Engineer: The target is an HPt domain-containing protein from Burkholderiaceae: MSSLNRRGCEPLDAVTLDLSELREVYGERDLRMLLNIALDEFDCQRLLFEAAFERKQWNPAAHALHRLTGTVAFFVGDERALEPLSRLERALRLHQVALAERAAGQARATLVAFRAAFAAEQREVCNTTEEIDAHRAECRPGSGAARERG

The starting design is a 73-residue minibinder: MFDLSSRREIRRLLRELARLFRKKRKGRLTPRDQERVDELFDRIREYIKEHPGEGAAPIIKELLKRLEKRFNE

Predicted complex (target, then binder):
Amino acid sequence: MSSLNRRGCEPLDAVTLDLSELREVYGERDLRMLLNIALDEFDCQRLLFEAAFERKQWNPAAHALHRLTGTVAFFVGDERALEPLSRLERALRLHQVALAERAAGQARATLVAFRAAFAAEQREVCNTTEEIDAHRAECRPGSGAARERG
Amino acid sequence: MFDLSSRREIRRLLRELARLFRKKRKGRLTPRDQERVDELFDRIREYIKEHPGEGAAPIIKELLKRLEKRFNE
Repeated sequence: MSSLNRRGCEPLDAVTLDLSELREVYGERDLRMLLNIALDEFDCQRLLFEAAFERKQWNPAAHALHRLTGTVAFFVGDERALEPLSRLERALRLHQVALAERAAGQARATLVAFRAAFAAEQREVCNTTEEIDAHRAECRPGSGAARERG
Repeated sequence: MFDLSSRREIRRLLRELARLFRKKRKGRLTPRDQERVDELFDRIREYIKEHPGEGAAPIIKELLKRLEKRFNE
């Protein structure tokens, strides 16, 4: 599926994180921890960005956006997905209000797409854990499972 | 302006570390590869020192800890 419209807004509904090498190196448990840390940092900075932007506090908004960009840059496979964030940050630092308001829509859409990508990866890790728990429940209840670790 | 060139460099270094870890898991890590691993850790640690306010810094710090531990296994 490569029918991206290069003349207008690109459809970034499914921003892809590049976790394959990290998953291989870290394993599921450590990757889960990294994703939890990343998502927590992302949510915190997104709240700070939105509050500052709403209050027209351009430098604090740019600072929060800088941190958001850094967080997602660590995981993104294609750095071009970061351009809307960088564009907005620059406009905020230059106090170019009209430019910032024009760039905010794409930047927010990008943040939504990254959050959805983080949440999807986090859920996959949780689903794996739930499948293990469900498998244990399907084995005879109270059988004194031989899988008890010593 | 957001310093993408520095982040692109860090991401490249982390990707190279992951590749070298893959070589280690397959028993193919050479002494020259180990020297490169040490250099990569040093360069990433210097980045964290220079950018302590970056949103990625806690994540990269934790990543480095765990990679270094696994390379020493």

Where do they meet?

Analyst: The binder lays helices 1 and 3 across a helical face of the target. That face includes nonpolar V25, Y26, L34, A73 and F74, with acidic E21, E24, D30 and E79 around them. Every structure and binding outcome here is a computed prediction, with nothing measured.

Engineer: Each mutant is compared with the baseline, the best design so far. Binder F2 touches target H66, T69 and G70, and binder F21 touches target V25. What's the verdict on F2I with F21Y?

Analyst: Neutral. Predicted binding is about the same, so the baseline stays. I2 keeps target T69 and G70 but misses H66, and Y21 finds no steady partner. The lost contacts seem to matter little.

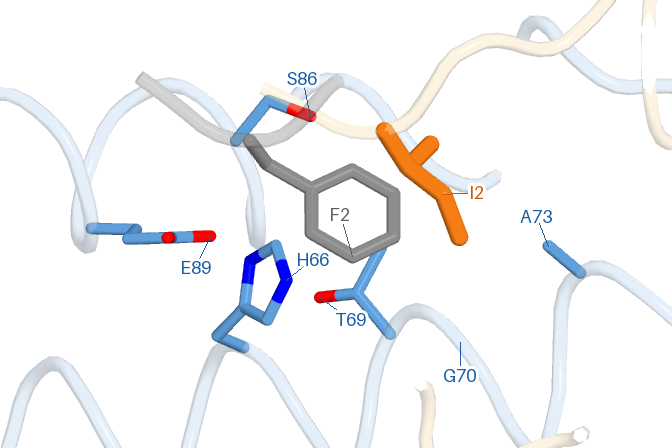
F2I near target H66, T69 and G70, with the old side chain gray, the new one orange and target residues blue. Only one of the repeated predictions is pictured each time, with dashes for its possible hydrogen bonds; the text counts only contacts that most of the models share.

Engineer: Binder R11 forms a salt bridge with target D18 and hydrogen bonds to the backbone of F74 and V76. If I introduce R11L, plus F2Y beside target H66, does predicted binding go down?

Analyst: No, it goes up, and both swaps enter the baseline. Y2 keeps the phenylalanine's contacts and adds target A73, while L11 rests against target F74. Nonpolar contact plausibly outweighs the lost polar bonds, though neither swap can be credited alone.

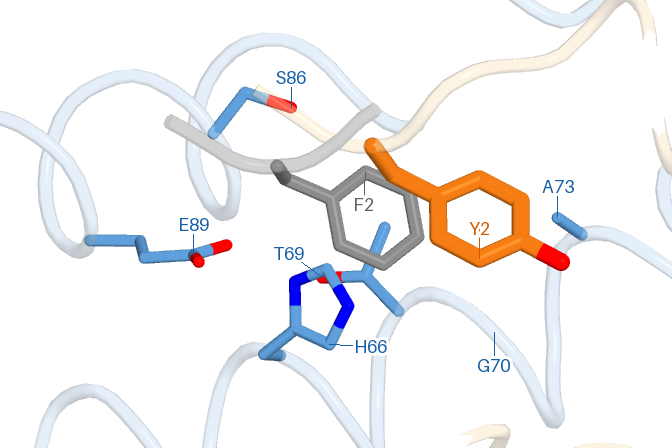
F2Y near target H66, T69, G70 and A73.

Engineer: Binder R7 touches target A73, hydrogen bonds to its backbone and pairs with E79. Binder L14 touches target F74. Is the R7M, L14F mutant predicted to bind worse than the baseline?

Analyst: No, it's far better, and both swaps carry forward. M7 lies over target T69, G70 and A73, although binder Y2 loses T69 and G70. F14 meets target F74 with a ring of its own. Methionine may suit the shallow surface left by small residues, and phenylalanine may cover F74 better, but their shares can't be separated.

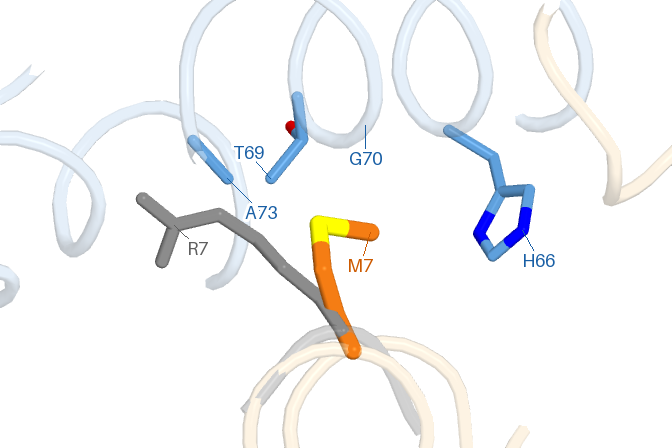
R7M near target T69, G70 and A73, with the old binder laid onto the new pose.

Engineer: Binder L63 contacts target Y26, L34 and F74, and binder R70 touches Y26 and hydrogen bonds to the backbone of target V25 and Y26. True or false: L63Q with R70K strengthens predicted binding.

Analyst: False; it's essentially unchanged, and the baseline stands. Q63 keeps the same neighbours and hydrogen bonds to target Y26, while K70 touches Y26 without the backbone bonds. Glutamine may be tolerated because it fills similar space and has a polar partner.

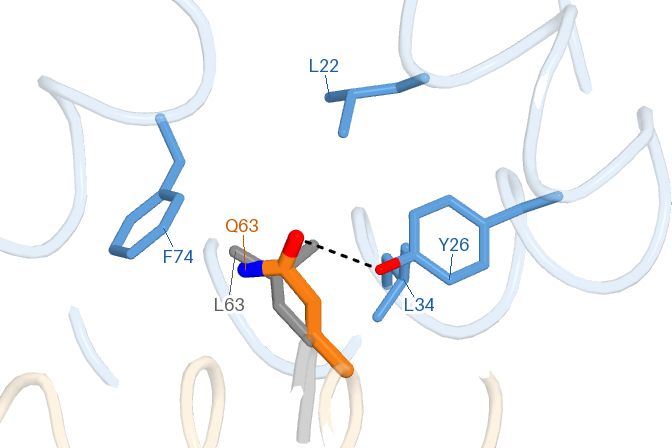
L63Q among target L22, Y26, L34 and F74.

Engineer: I only have budget for mutants predicted to improve binding. Binder L11 touches target A73 and F74, and binder L67 touches target Y26. Does L11E with L67D qualify?

Analyst: It doesn't; predicted binding falls sharply. Neither acid holds a steady contact, and the binder adopts a different pose. Carboxylates are costly to bury against nonpolar surface, which probably explains it, though either swap could be responsible.

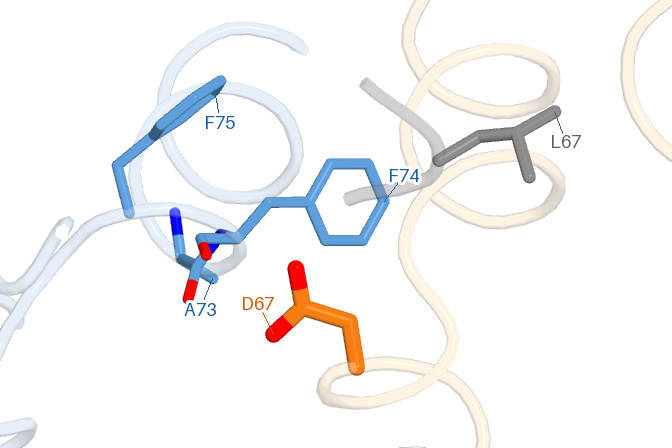
L67D with target A73, F74 and F75, the old binder laid onto the new pose.

Engineer: Binder P58, in helix 3, touches target E41. What's the verdict on P58G?

Analyst: Unfavourable, with much weaker predicted binding. The binder no longer settles into a reliable pose, so new contacts can't be read. Proline restricts the backbone and glycine frees it, so this part of the helix may depend on proline's shape.

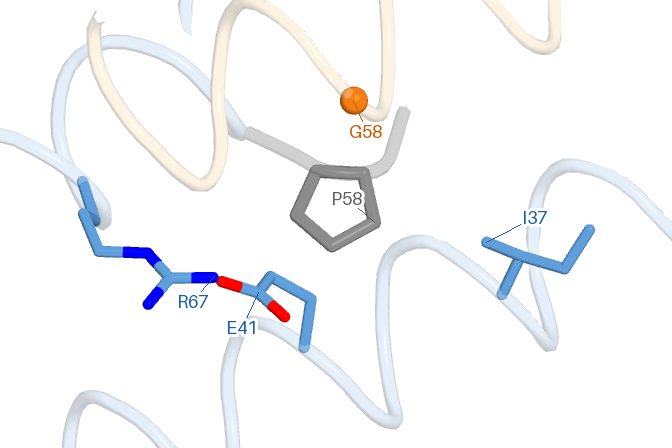
P58G near target I37, E41 and R67.

Engineer: Binder E62 lies against target L34 and I37. If I introduce E62L, along with L11M where the leucine meets target A73 and F74, does predicted binding go down?

Analyst: Yes, it drops steeply. L62 adds target M33, but M11 keeps only F74, and binder R66 loses its close fit against target D30. These modest shifts don't explain so large a drop or show which swap causes it.

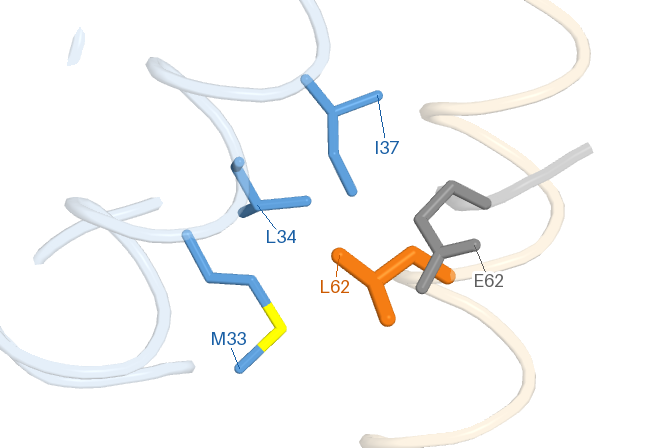
E62L near target M33, L34 and I37.

Engineer: Binder R15 only grazes target E21 and E79. Binder R66 touches target Y26 and M33 and forms a salt bridge with D30. Is the R15L, R66D mutant predicted to be worse than the baseline?

Analyst: Yes, far worse. The pose changes, with L15 against target L22 and F74, and D66 close to target D30. Turning an attraction into a repulsion between acids is a likely cause, but R15L may contribute.

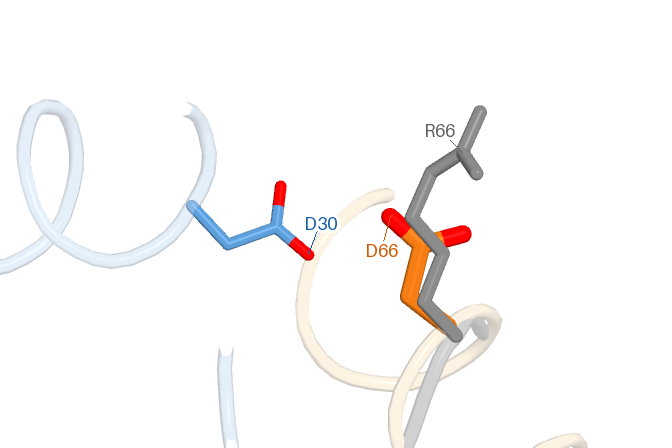
R66D beside target D30, with the old binder laid onto the new pose.

Engineer: Binder M1 touches target R93, and binder F14 touches target F74. True or false: M1Q with F14S strengthens predicted binding.

Analyst: False; it gets much weaker, and no dependable pose emerges. I suspect F14S, since a small polar serine can't replace a ring against target F74, but the pair leaves that unproven.

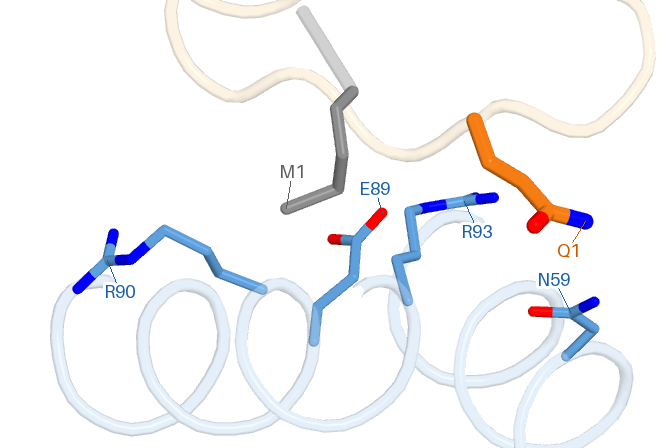
M1Q near target E89, R90 and R93, with the mutant laid onto the earlier design's pose.

Engineer: Binder F21 touches target V25, and binder E62 touches target L34 and I37. Does F21L with E62F qualify for my budget?

Analyst: It doesn't; predicted binding goes down. L21 has no steady contact. F62 adds target M33, while binder R66 loses it. The ring may crowd that arginine, though F21L could share the blame.

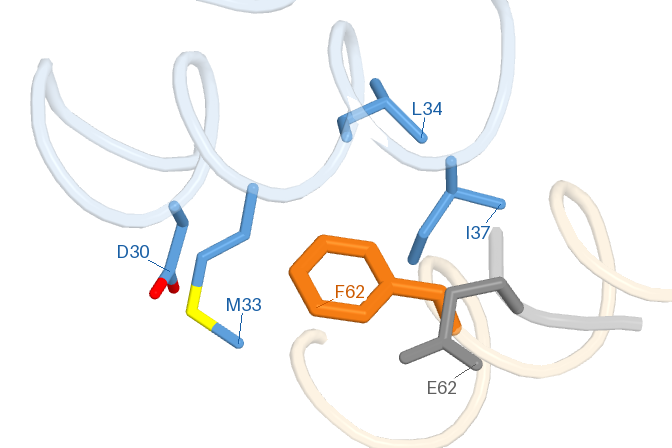
E62F near target D30, M33, L34 and I37.

Engineer: Binder R70 leans on target Y26 and bonds to the backbone of V25 and Y26. What's the verdict on R70Y?

Analyst: Neutral. Predicted binding is unchanged, so arginine stays. Y70 still touches target Y26 and bonds to its backbone, and it also hydrogen bonds to target D30. With lysine tolerated too, the position seems to accept various large side chains with polar tips.

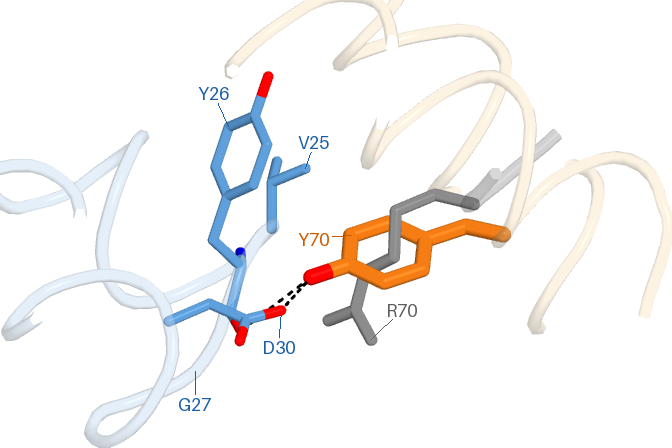
R70Y near target V25, Y26, G27 and D30.

Engineer: Binder A56, in helix 3, just brushes target R67. If I introduce A56W, does predicted binding go down?

Analyst: Yes, by a lot. W56 reaches target G70, while binder M7 loses G70, P58 loses target E41 and I59 loses target L34. The bulky ring probably pushes its neighbours out of place.

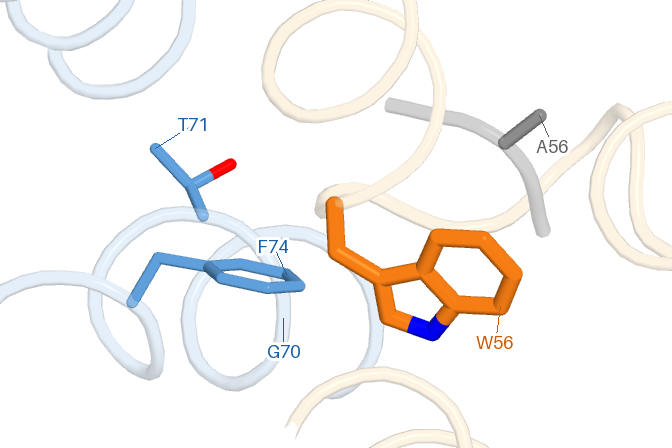
A56W near target G70, T71 and F74, with the old binder laid onto the new pose.

Engineer: Binder M7 covers target T69, G70 and A73. Is the M7L mutant predicted to be worse than the baseline?

Analyst: No, they're comparable, and methionine stays. L7 covers the same residues, which suggests that a medium-sized nonpolar side chain is enough and the sulfur isn't special.

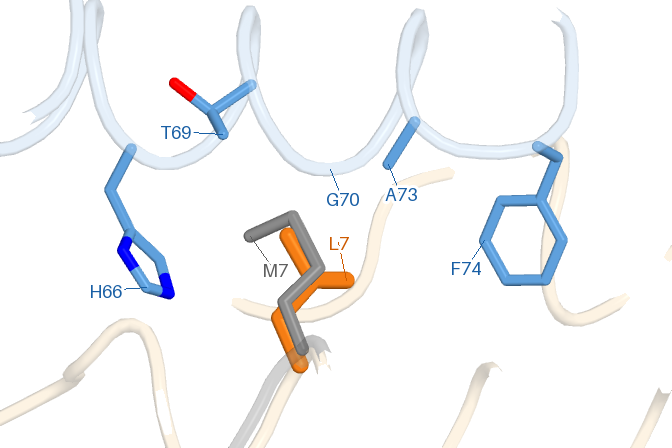
M7L near target T69, G70 and A73.

Engineer: Binder R22 forms salt bridges with target E21 and E24, and binder E54 touches target H63. True or false: R22H with E54I strengthens predicted binding.

Analyst: False; it's essentially unchanged, so neither swap is kept. H22 touches target E24 without the salt bridges, and I54 meets target H66 instead. Those bridges may be worth little at the edge of the site, unless the two swaps offset each other.

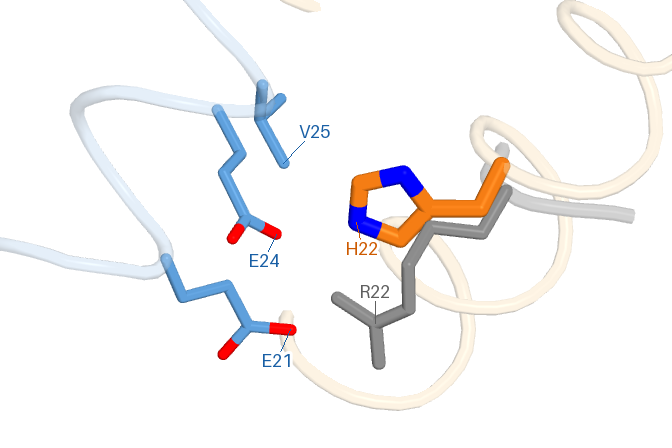
R22H near target E21, E24 and V25.

Engineer: Binder G53, in the loop before helix 3, has only slight contact with target R67. Does G53D qualify for my budget?

Analyst: It qualifies; predicted binding goes up, and this becomes the baseline. D53 rests against target H63. Binder Y2 regains target T69 and G70, and M1 reaches target E89, although M7 loses G70 and L11 loses target A73. Aspartate may steady the loop while offering the histidine a polar neighbour.

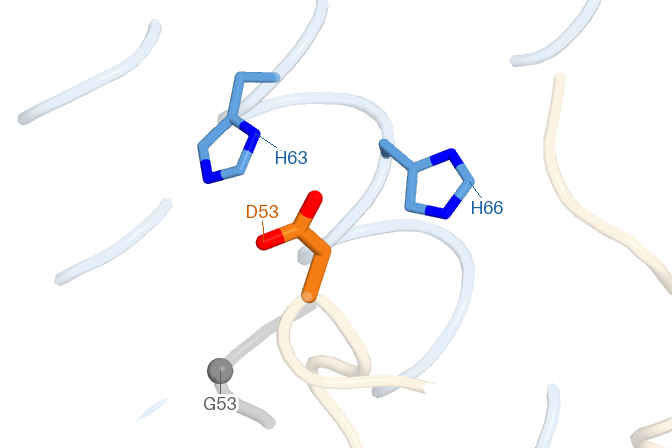
G53D near target H63 and H66, with the old binder laid onto the new pose.

Engineer: In this baseline, binder P58 only skims target I37 and E41. What's the verdict on P58F?

Analyst: Unfavourable, with far weaker predicted binding. F58 presses against both, but binder G55 loses its backbone hydrogen bond to target T71, and A56 leaves target F74. Since glycine also does badly, proline probably matters for positioning this end of helix 3 more than for its own contacts.

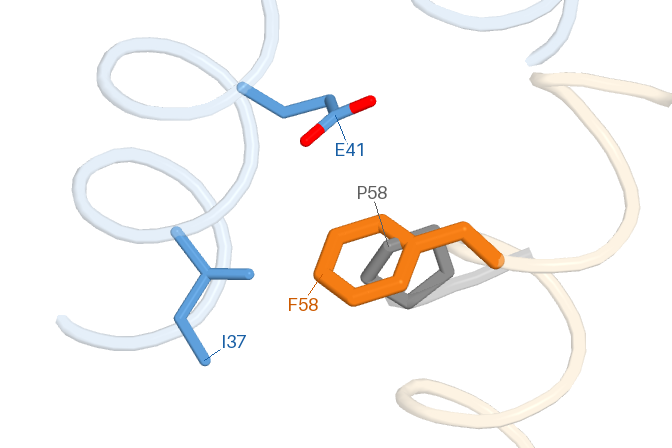
P58F near target I37 and E41.

Engineer: Binder E62 still lies along target L34 and I37. If I introduce E62M, does predicted binding go down?

Analyst: No, it holds steady, and glutamate stays. M62 keeps those contacts and adds target D30 and M33, so the charge looks dispensable. A flexible, unbranched chain may fit better than leucine or phenylalanine, though both of those come with a second swap.

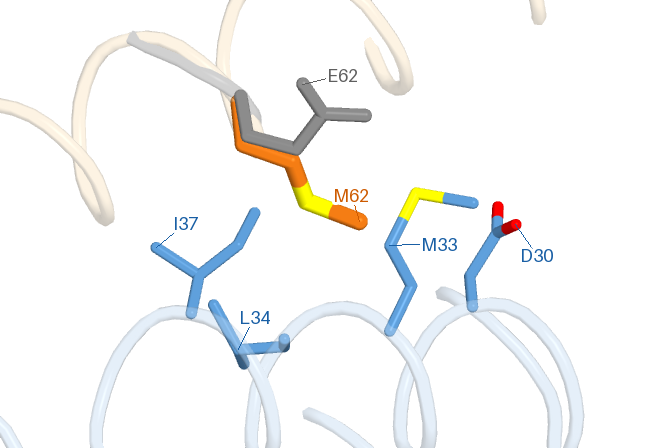
E62M near target D30, M33, L34 and I37.

Engineer: Which design is best overall?

Analyst: The one carrying F2Y, R7M, R11L, L14F and G53D. It has a confidently modelled interface and is predicted to bind far better than the start: MYDLSSMREILRLFRELARLFRKKRKGRLTPRDQERVDELFDRIREYIKEHPDEGAAPIIKELLKRLEKRFNE

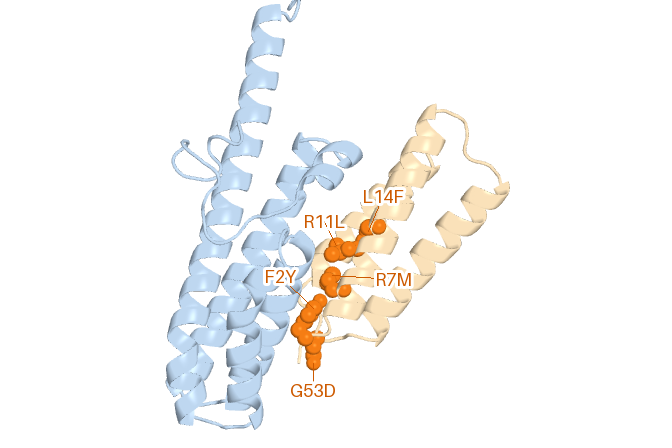
The final complex, with the target pale blue, the binder pale orange and side chains that differ from the start as orange spheres.

Engineer: So what does this target want from a binder?

Analyst: The predictions favour nonpolar cover around target A73 and F74: methionine or leucine at binder position 7, leucine at 11 and phenylalanine at 14, with I59, I60 and L63 closing in from helix 3. They also favour binder Y2 along target H66 to G70, D53 beside target H63, and R66 paired with target D30. Binder position 56 seems to need a small side chain and 58 a proline, while 62 accepts glutamate or methionine, 63 tolerates glutamine, and 22 and 70 have some freedom.

They disfavour bulk at 56 and glycine or phenylalanine at 58. On the less certain evidence of paired swaps, they also argue against acids at 11, 66 and 67, serine at 14, L11M with E62L, and F21L with E62F.